# A nanobody against a DUF1496 domain-containing protein

This site on the DUF1496 domain-containing protein from Methylobacterium poses a mixed chemical problem. Nonpolar helical side chains lie among charged residues of both signs, so a binder has to cover a greasy surface without burying an unpaired charge. All structures and binding effects here are computed estimates, untested by experiment.

Target: MRLALPLLAALTVAALSRPAGAETIVNERFGCHTQEVTDRLFKLVMAGEEEAFGQLLKVSLASGECRSWKLGEEVRLENRTMTYGCIALKDSQDRCYWTPLSAIEKAN

Starting nanobody: EVQLVESGGGLVQPGRSLTLSCAASGFALSNRKTGWYRQAPGKQRELVAAIEGPSIHYADSVKGRFTISRDNAKNSIYLQMNSLRPEDTALYYCAAFDFIINFYYWGQGTQVTVSS

A model of the two together, with the target as the first chain:
Amino acid sequence: MRLALPLLAALTVAALSRPAGAETIVNERFGCHTQEVTDRLFKLVMAGEEEAFGQLLKVSLASGECRSWKLGEEVRLENRTMTYGCIALKDSQDRCYWTPLSAIEKAN
Amino acid sequence: EVQLVESGGGLVQPGRSLTLSCAASGFALSNRKTGWYRQAPGKQRELVAAIEGPSIHYADSVKGRFTISRDNAKNSIYLQMNSLRPEDTALYYCAAFDFIINFYYWGQGTQVTVSS
């Protein structure tokens, strides 16, 4: 008499919950510590002032005022306006960077 | 390979409407600032309209007459041009801007001619 015990692997789908303010970079953008610098850069590029945009972005990246966000980086959202969110790497102690919200929100 | 293909240009009378379309391949338009530029003979290329996330910008000369829109499912942008004027006559380009490398991708252009 062979007793075969059926191994039914129950796939438990654990509900994924995220801490409030946890986000992932879904579009690569710049962000700056000073909201006014981010707003100036964003308005320049949106208005087609690309030479001025490139110049201001270059010096702001070199000074550490701004950074570039990479796709898939995990960030925390500390504050927001209608256009920008102040985000930082989720486990860092850095001051947040004001970043176009499209960096963490899919467009539709 | 990145491509932008415009369509919908043509000859129209003043006061009429036209819709331009731009289909992108090789990248998602949502990843870029995208928009429309135009160049009339003997003039510099100028921005007409741009869209990035929820943000939209229009050149002053087209505000209230032109509308940019985006359809991410079709990976396309559109330019609805109403109340067309002879000074809107130009070659219209679709463009996408990469914020990080400061680089434009350009389409080949579609001609819009507004004439009696």

Numbering is sequential along each chain, with no antibody scheme. The target's F42, V45, M46, A47 and F53 form the helical patch, accompanied by acidic E50 and a loop carrying N27, E28 and R29. Each round makes substitutions in the best design so far, the incumbent.

## The binder's loops at the helical patch and R29

Round 1 tries A50->I + H57->F in CDR2. Binder A50 only grazes target M46, while H57 rests against target M46 and A47. The pair presumably makes the binder far inferior to the incumbent. No reliable pose emerges, so there are no new contacts to read, though crowding around M46 is plausible.

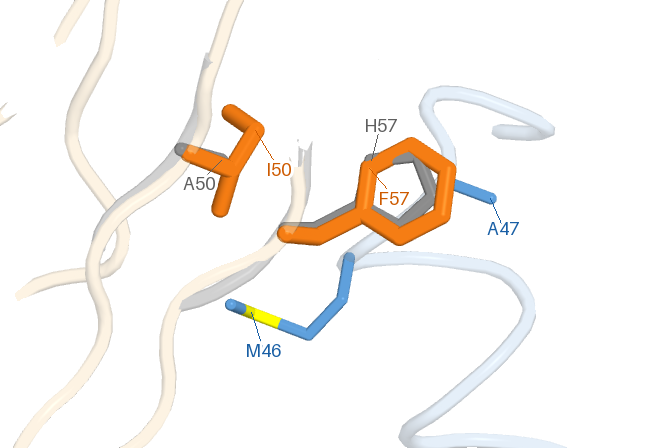
A50->I + H57->F overlaid on the incumbent's pose, with old side chains gray, new ones orange, and target M46 and A47 blue. These views use one predicted model apiece and draw its polar contacts as dashes; the discussion ignores those that don't recur across predictions.

Round 2 is S30->L + F99->W. The backbone of binder S30 hydrogen-bonds to target R29, and F99, in CDR3, lies against target R29, F30 and V45. In the model, this seems to hurt binding badly. The variant cannot be placed with confidence; the indole may be too large for the phenyl ring's space, though the leucine could also contribute.

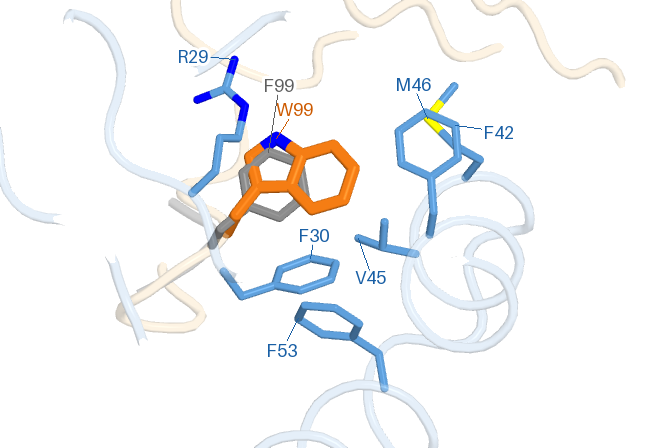
F99->W among target R29, F30, V45 and F53.

Round 3 makes S30->W + E52->T. Binder S30 meets target R29 through its backbone, while E52 forms a salt bridge with that arginine, hydrogen-bonds to target S102 and touches F42 and M46. The pair is predicted to weaken binding greatly. The pose is uncertain, but short, neutral threonine cannot keep a salt bridge, which is probably part of the cost.

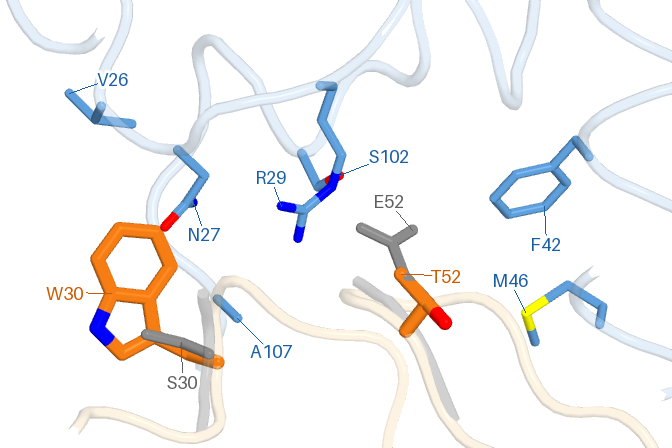
S30->W + E52->T overlaid on the incumbent's pose, near target N27, R29, F42 and S102.

Round 4 brings I51->Y + F99->Y. Binder I51 scarcely reaches target M46, whereas F99 sits against target R29, F30 and V45. The modeled variant appears to underperform the incumbent by a wide margin, and has no dependable pose. Burying a hydroxyl at 99 could be costly, or the ring at 51 could distort CDR2.

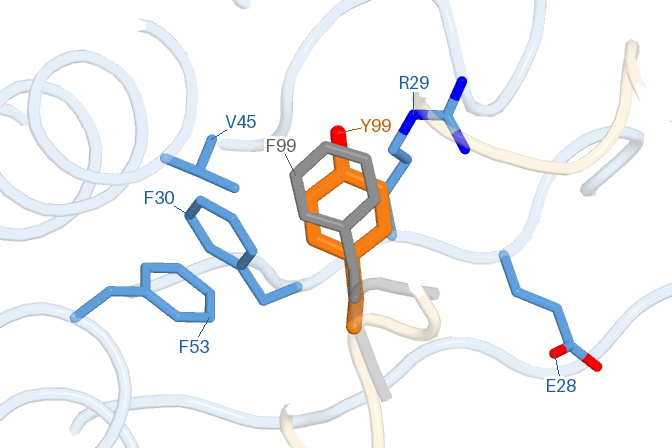
F99->Y beside target R29, F30, V45 and F53.

Round 5 combines G53->H + H57->F. Binder G53 brushes target S102, and H57 covers target M46 and A47. Predicted binding is far inferior to the incumbent's. Without a trustworthy pose, I can only suggest that CDR2 needs glycine's small size or backbone freedom, or misses histidine's polar nitrogens.

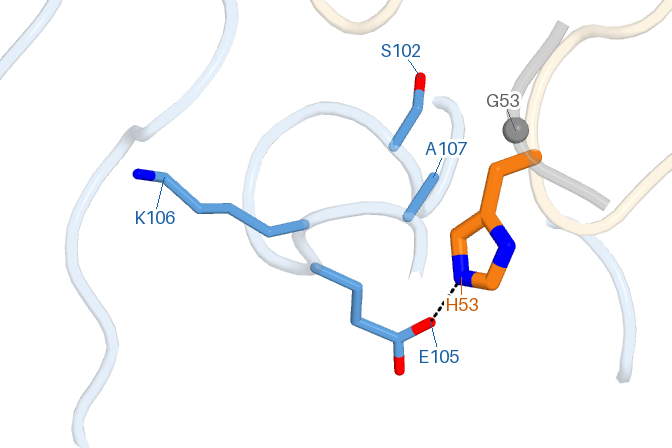
G53->H near target S102, E105, K106 and A107.

Round 6 tests R32->E + G53->A. These binder residues make only glancing contact, with target R29 and S102 respectively. The substitutions seem to hurt modeled binding, and leave the pose unresolved. Such light contacts do not explain the loss, although a charge reversal or a methyl group replacing glycine's hydrogen might alter loop shape.

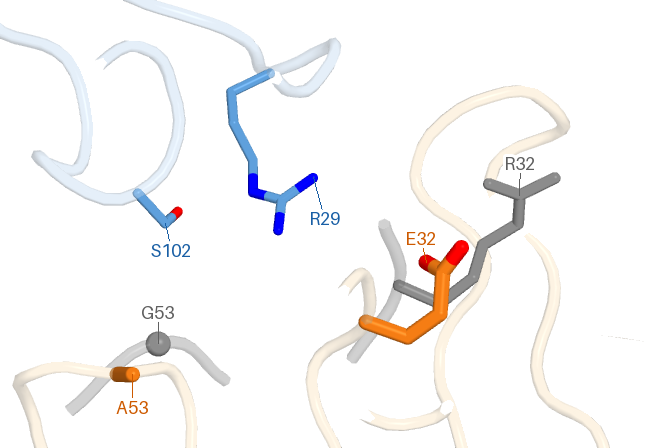
R32->E + G53->A with target R29 and S102.

Round 7 is E52->R + H57->N, replacing the binder's salt-bridge partner for target R29 and the ring over target M46 and A47. The calculation predicts much weaker binding. No convincing complex results. The likeliest problem is an arginine facing another arginine, perhaps compounded by asparagine covering less of the helix.

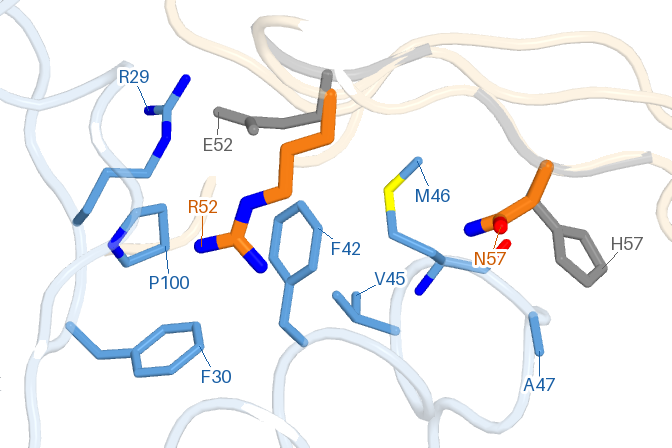
E52->R + H57->N overlaid on the incumbent's pose, near target R29, F42, M46 and A47.

## CDR3 and its neighbors, from target E28 to F53

Round 8 makes F97->I + I100->D. Binder F97 contacts target V45 and F53, and I100 leans on target E28. With both in place, the binder is expected to fall far short of the incumbent. Its placement is unreliable, but aspartate could repel E28, and branched isoleucine may fit poorly where the ring sat.

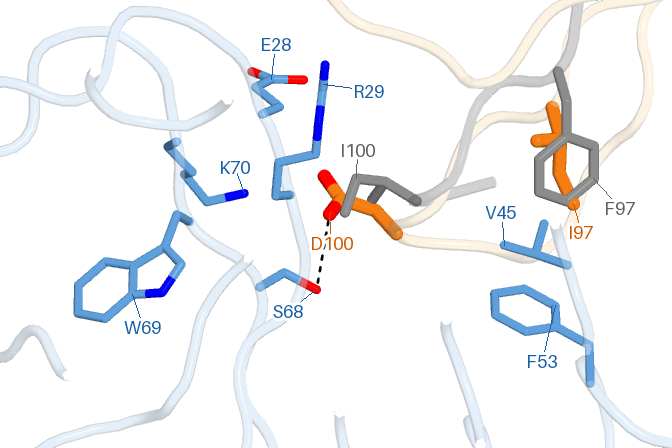
F97->I + I100->D with target E28, R29, V45 and F53.

Round 9 tries G53->R + F99->M. Binder G53 lies at the edge of target S102, and F99 meets target R29, F30 and V45. This presumably yields a far poorer binder than the incumbent. With no settled pose, either explanation remains open: arginine may overfill the glycine's space, or flexible methionine may be a poor replacement for this flat ring.

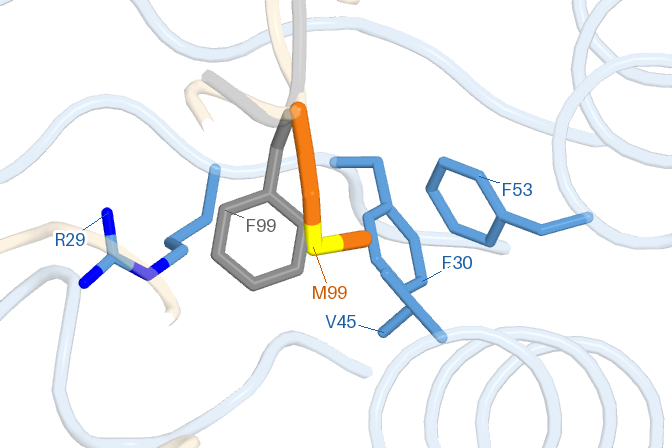
F99->M overlaid on the incumbent's pose, among target R29, F30, V45 and F53.

Round 10 pairs F97->M + N102->S. Binder F97 rests on target V45 and F53, while N102 just skims target F53 and G54. The pair seems to matter little for predicted binding, and the incumbent stays. M97 keeps the ring's partners and the new serine grazes F53, although binder K33 loses its salt bridge to target E50. A long nonpolar side chain can apparently serve at 97 without being aromatic.

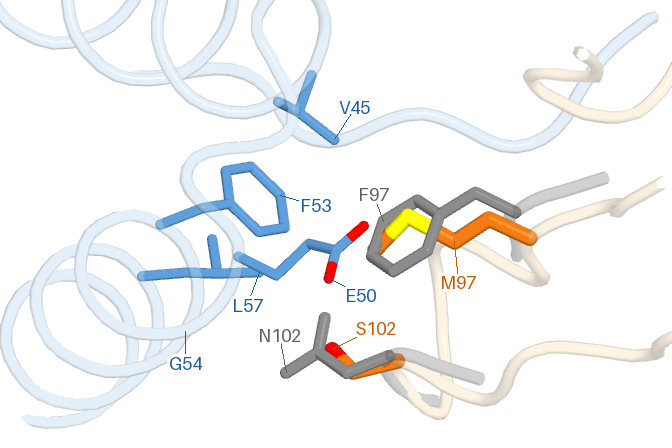
F97->M + N102->S beside target V45, E50, F53 and G54.

Round 11 is H57->Y + I100->E. Binder H57 lies over target M46 and A47, and I100 against target E28. The substitutions are predicted to weaken binding. Y57 retains the histidine's contacts, so a larger ring can fit, but E100 brings its negative charge close to E28. Binder K33 loses its salt bridge to target E50, and binder N72 its hydrogen bond to the backbone of target A107. I suspect repulsion, though the tyrosine is not cleared.

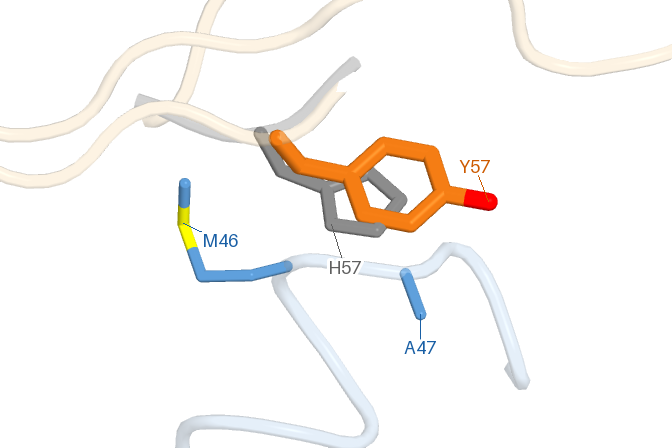
H57->Y against target M46 and A47.

Round 12 tests A50->T + I100->V. Binder A50 is in marginal contact with target M46, and I100 touches target E28. The modeled binder appears to trail the incumbent badly, with no credible pose. The contacts do not explain so large an effect from such modest substitutions, though both variants with a branched residue at 50 fare poorly.

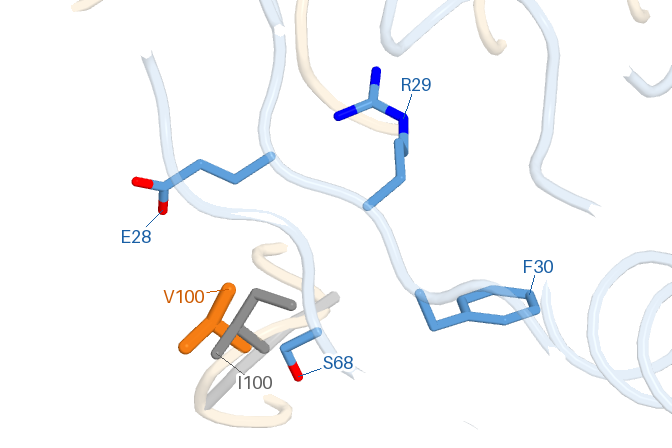
I100->V overlaid on the incumbent's pose, near target E28, R29 and F30.

Round 13 makes F97->S + F99->Y. Both binder rings touch target V45, with F97 also reaching target F53, and F99 target R29 and F30. Binding is predicted to weaken sharply. The geometry is uncertain, but serine removes nonpolar bulk and tyrosine adds a hydroxyl, probably leaving a poorer match for the greasy patch.

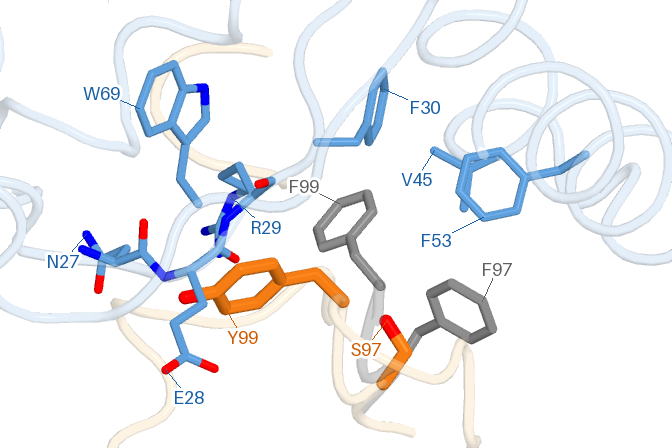
F97->S + F99->Y overlaid on the incumbent's pose, with target R29, F30, V45 and F53.

Round 14 brings A28->T + F99->L. Binder A28 has no consistent target contact, while F99 nestles against target R29, F30 and V45. The variant is expected to bind far less well than the incumbent, and finds no clear pose. Leucine is still hydrophobic, so the ring's shape may matter, although an indirect effect of the threonine cannot be excluded.

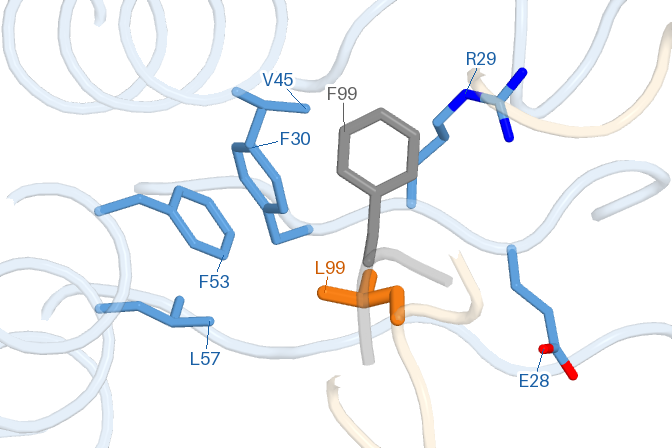
F99->L among target R29, F30, V45 and F53.

## The rim near target N27, G54, E50 and F42

Round 15 tries N31->G + N102->M. Binder N31 touches target N27 and makes a backbone hydrogen bond to R29; N102 hardly reaches target F53 and G54. The pair is predicted to strengthen binding, and this variant becomes the incumbent. G31 keeps the backbone bond, and M102 now settles against F53 and G54, although binder N72 loses its bond to target A107. Added nonpolar contact is a plausible cause, but glycine could also help by relaxing CDR1.

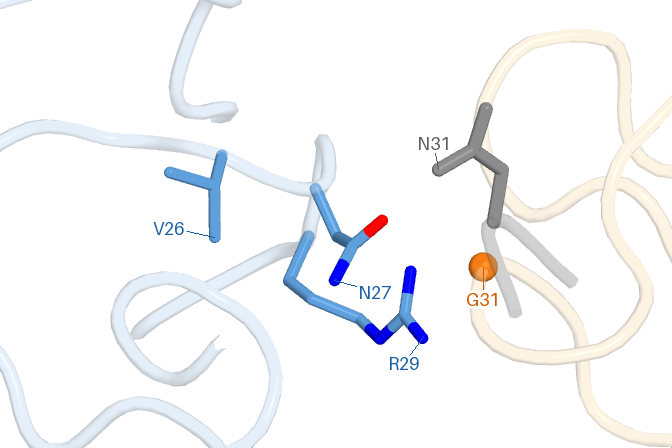
N31->G beside target V26, N27 and R29.

Round 16 adds F103->I + Y104->M. Binder F103 makes no lasting target contact, while Y104 lies against target E50 and hydrogen-bonds to it. In the model, the variant appears to outbind the incumbent, and both substitutions are carried forward. M104 still touches E50, without the hydrogen bond. Binder F97 gains contact with target E50, F99 reaches target F53, and N72 recovers its bond to target A107. Smaller side chains may let CDR3 seat more closely.

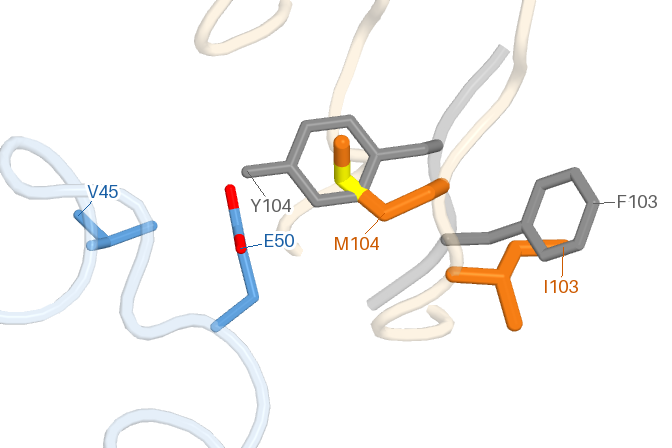
F103->I + Y104->M near target V45 and E50.

Round 17 is G31->E + S55->T. Binder G31 holds target R29 through its backbone, and S55 touches target F42. The pair presumably makes the binder superior to the incumbent, and it is kept. T55 now spans F42 and M46, probably through its extra methyl group. E31 retains the backbone bond but shows no salt bridge to R29, while neighboring binder S30 gains a hydrogen bond to target N27 and re-forms its backbone bond to R29. Either substitution could be responsible.

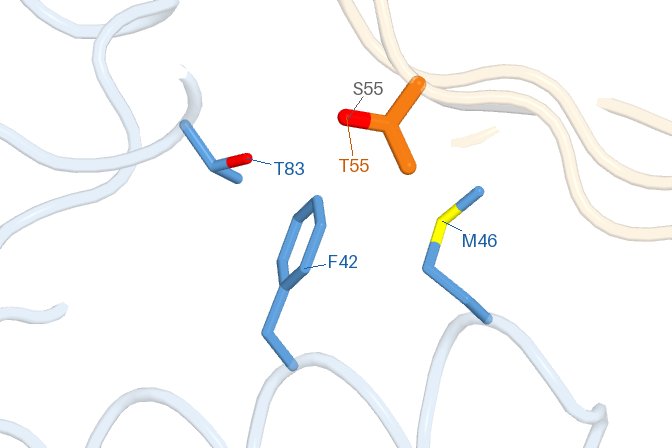
S55->T with target F42, M46 and T83.

## The whole interface

The best design overall comes from round 17 and is predicted to bind far better than the start, from which it differs by N31->E + S55->T + N102->M + F103->I + Y104->M.

Final nanobody: EVQLVESGGGLVQPGRSLTLSCAASGFALSERKTGWYRQAPGKQRELVAAIEGPTIHYADSVKGRFTISRDNAKNSIYLQMNSLRPEDTALYYCAAFDFIIMIMYWGQGTQVTVSS

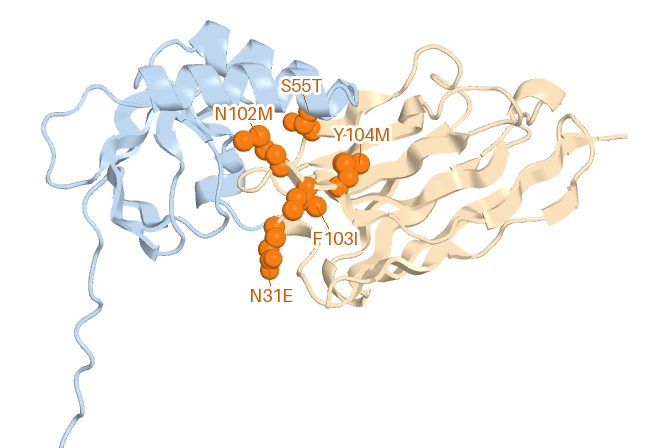
The final complex, with the target pale blue, the binder pale orange, and side chains that differ from the start as orange spheres.

The predictions favor a binder that covers the helical patch with well-fitted, largely nonpolar side chains, though paired substitutions make each positional preference an inference. In CDR3, that means phenylalanine at 99 against target R29, F30 and V45, and phenylalanine or perhaps methionine at 97 against target V45 and F53. Methionine suits 102, where it ends up against target G54, L57 and K58, and also 104, beside target E50. Binder T55, H57 and framework L47 together cover target F42, M46, A47 and G48.

The favored designs also give partners to the target's R29 and E50. Binder E52 supplies an acid for R29, backed by main-chain hydrogen bonds from positions 30 and 31, while binder K33 and Y37 offer E50 a positive charge and a hydroxyl. The predictions argue against removing the acid at binder position 52, replacing F99, enlarging A50 or G53, or putting a negative charge at 100, where isoleucine rests against target E28.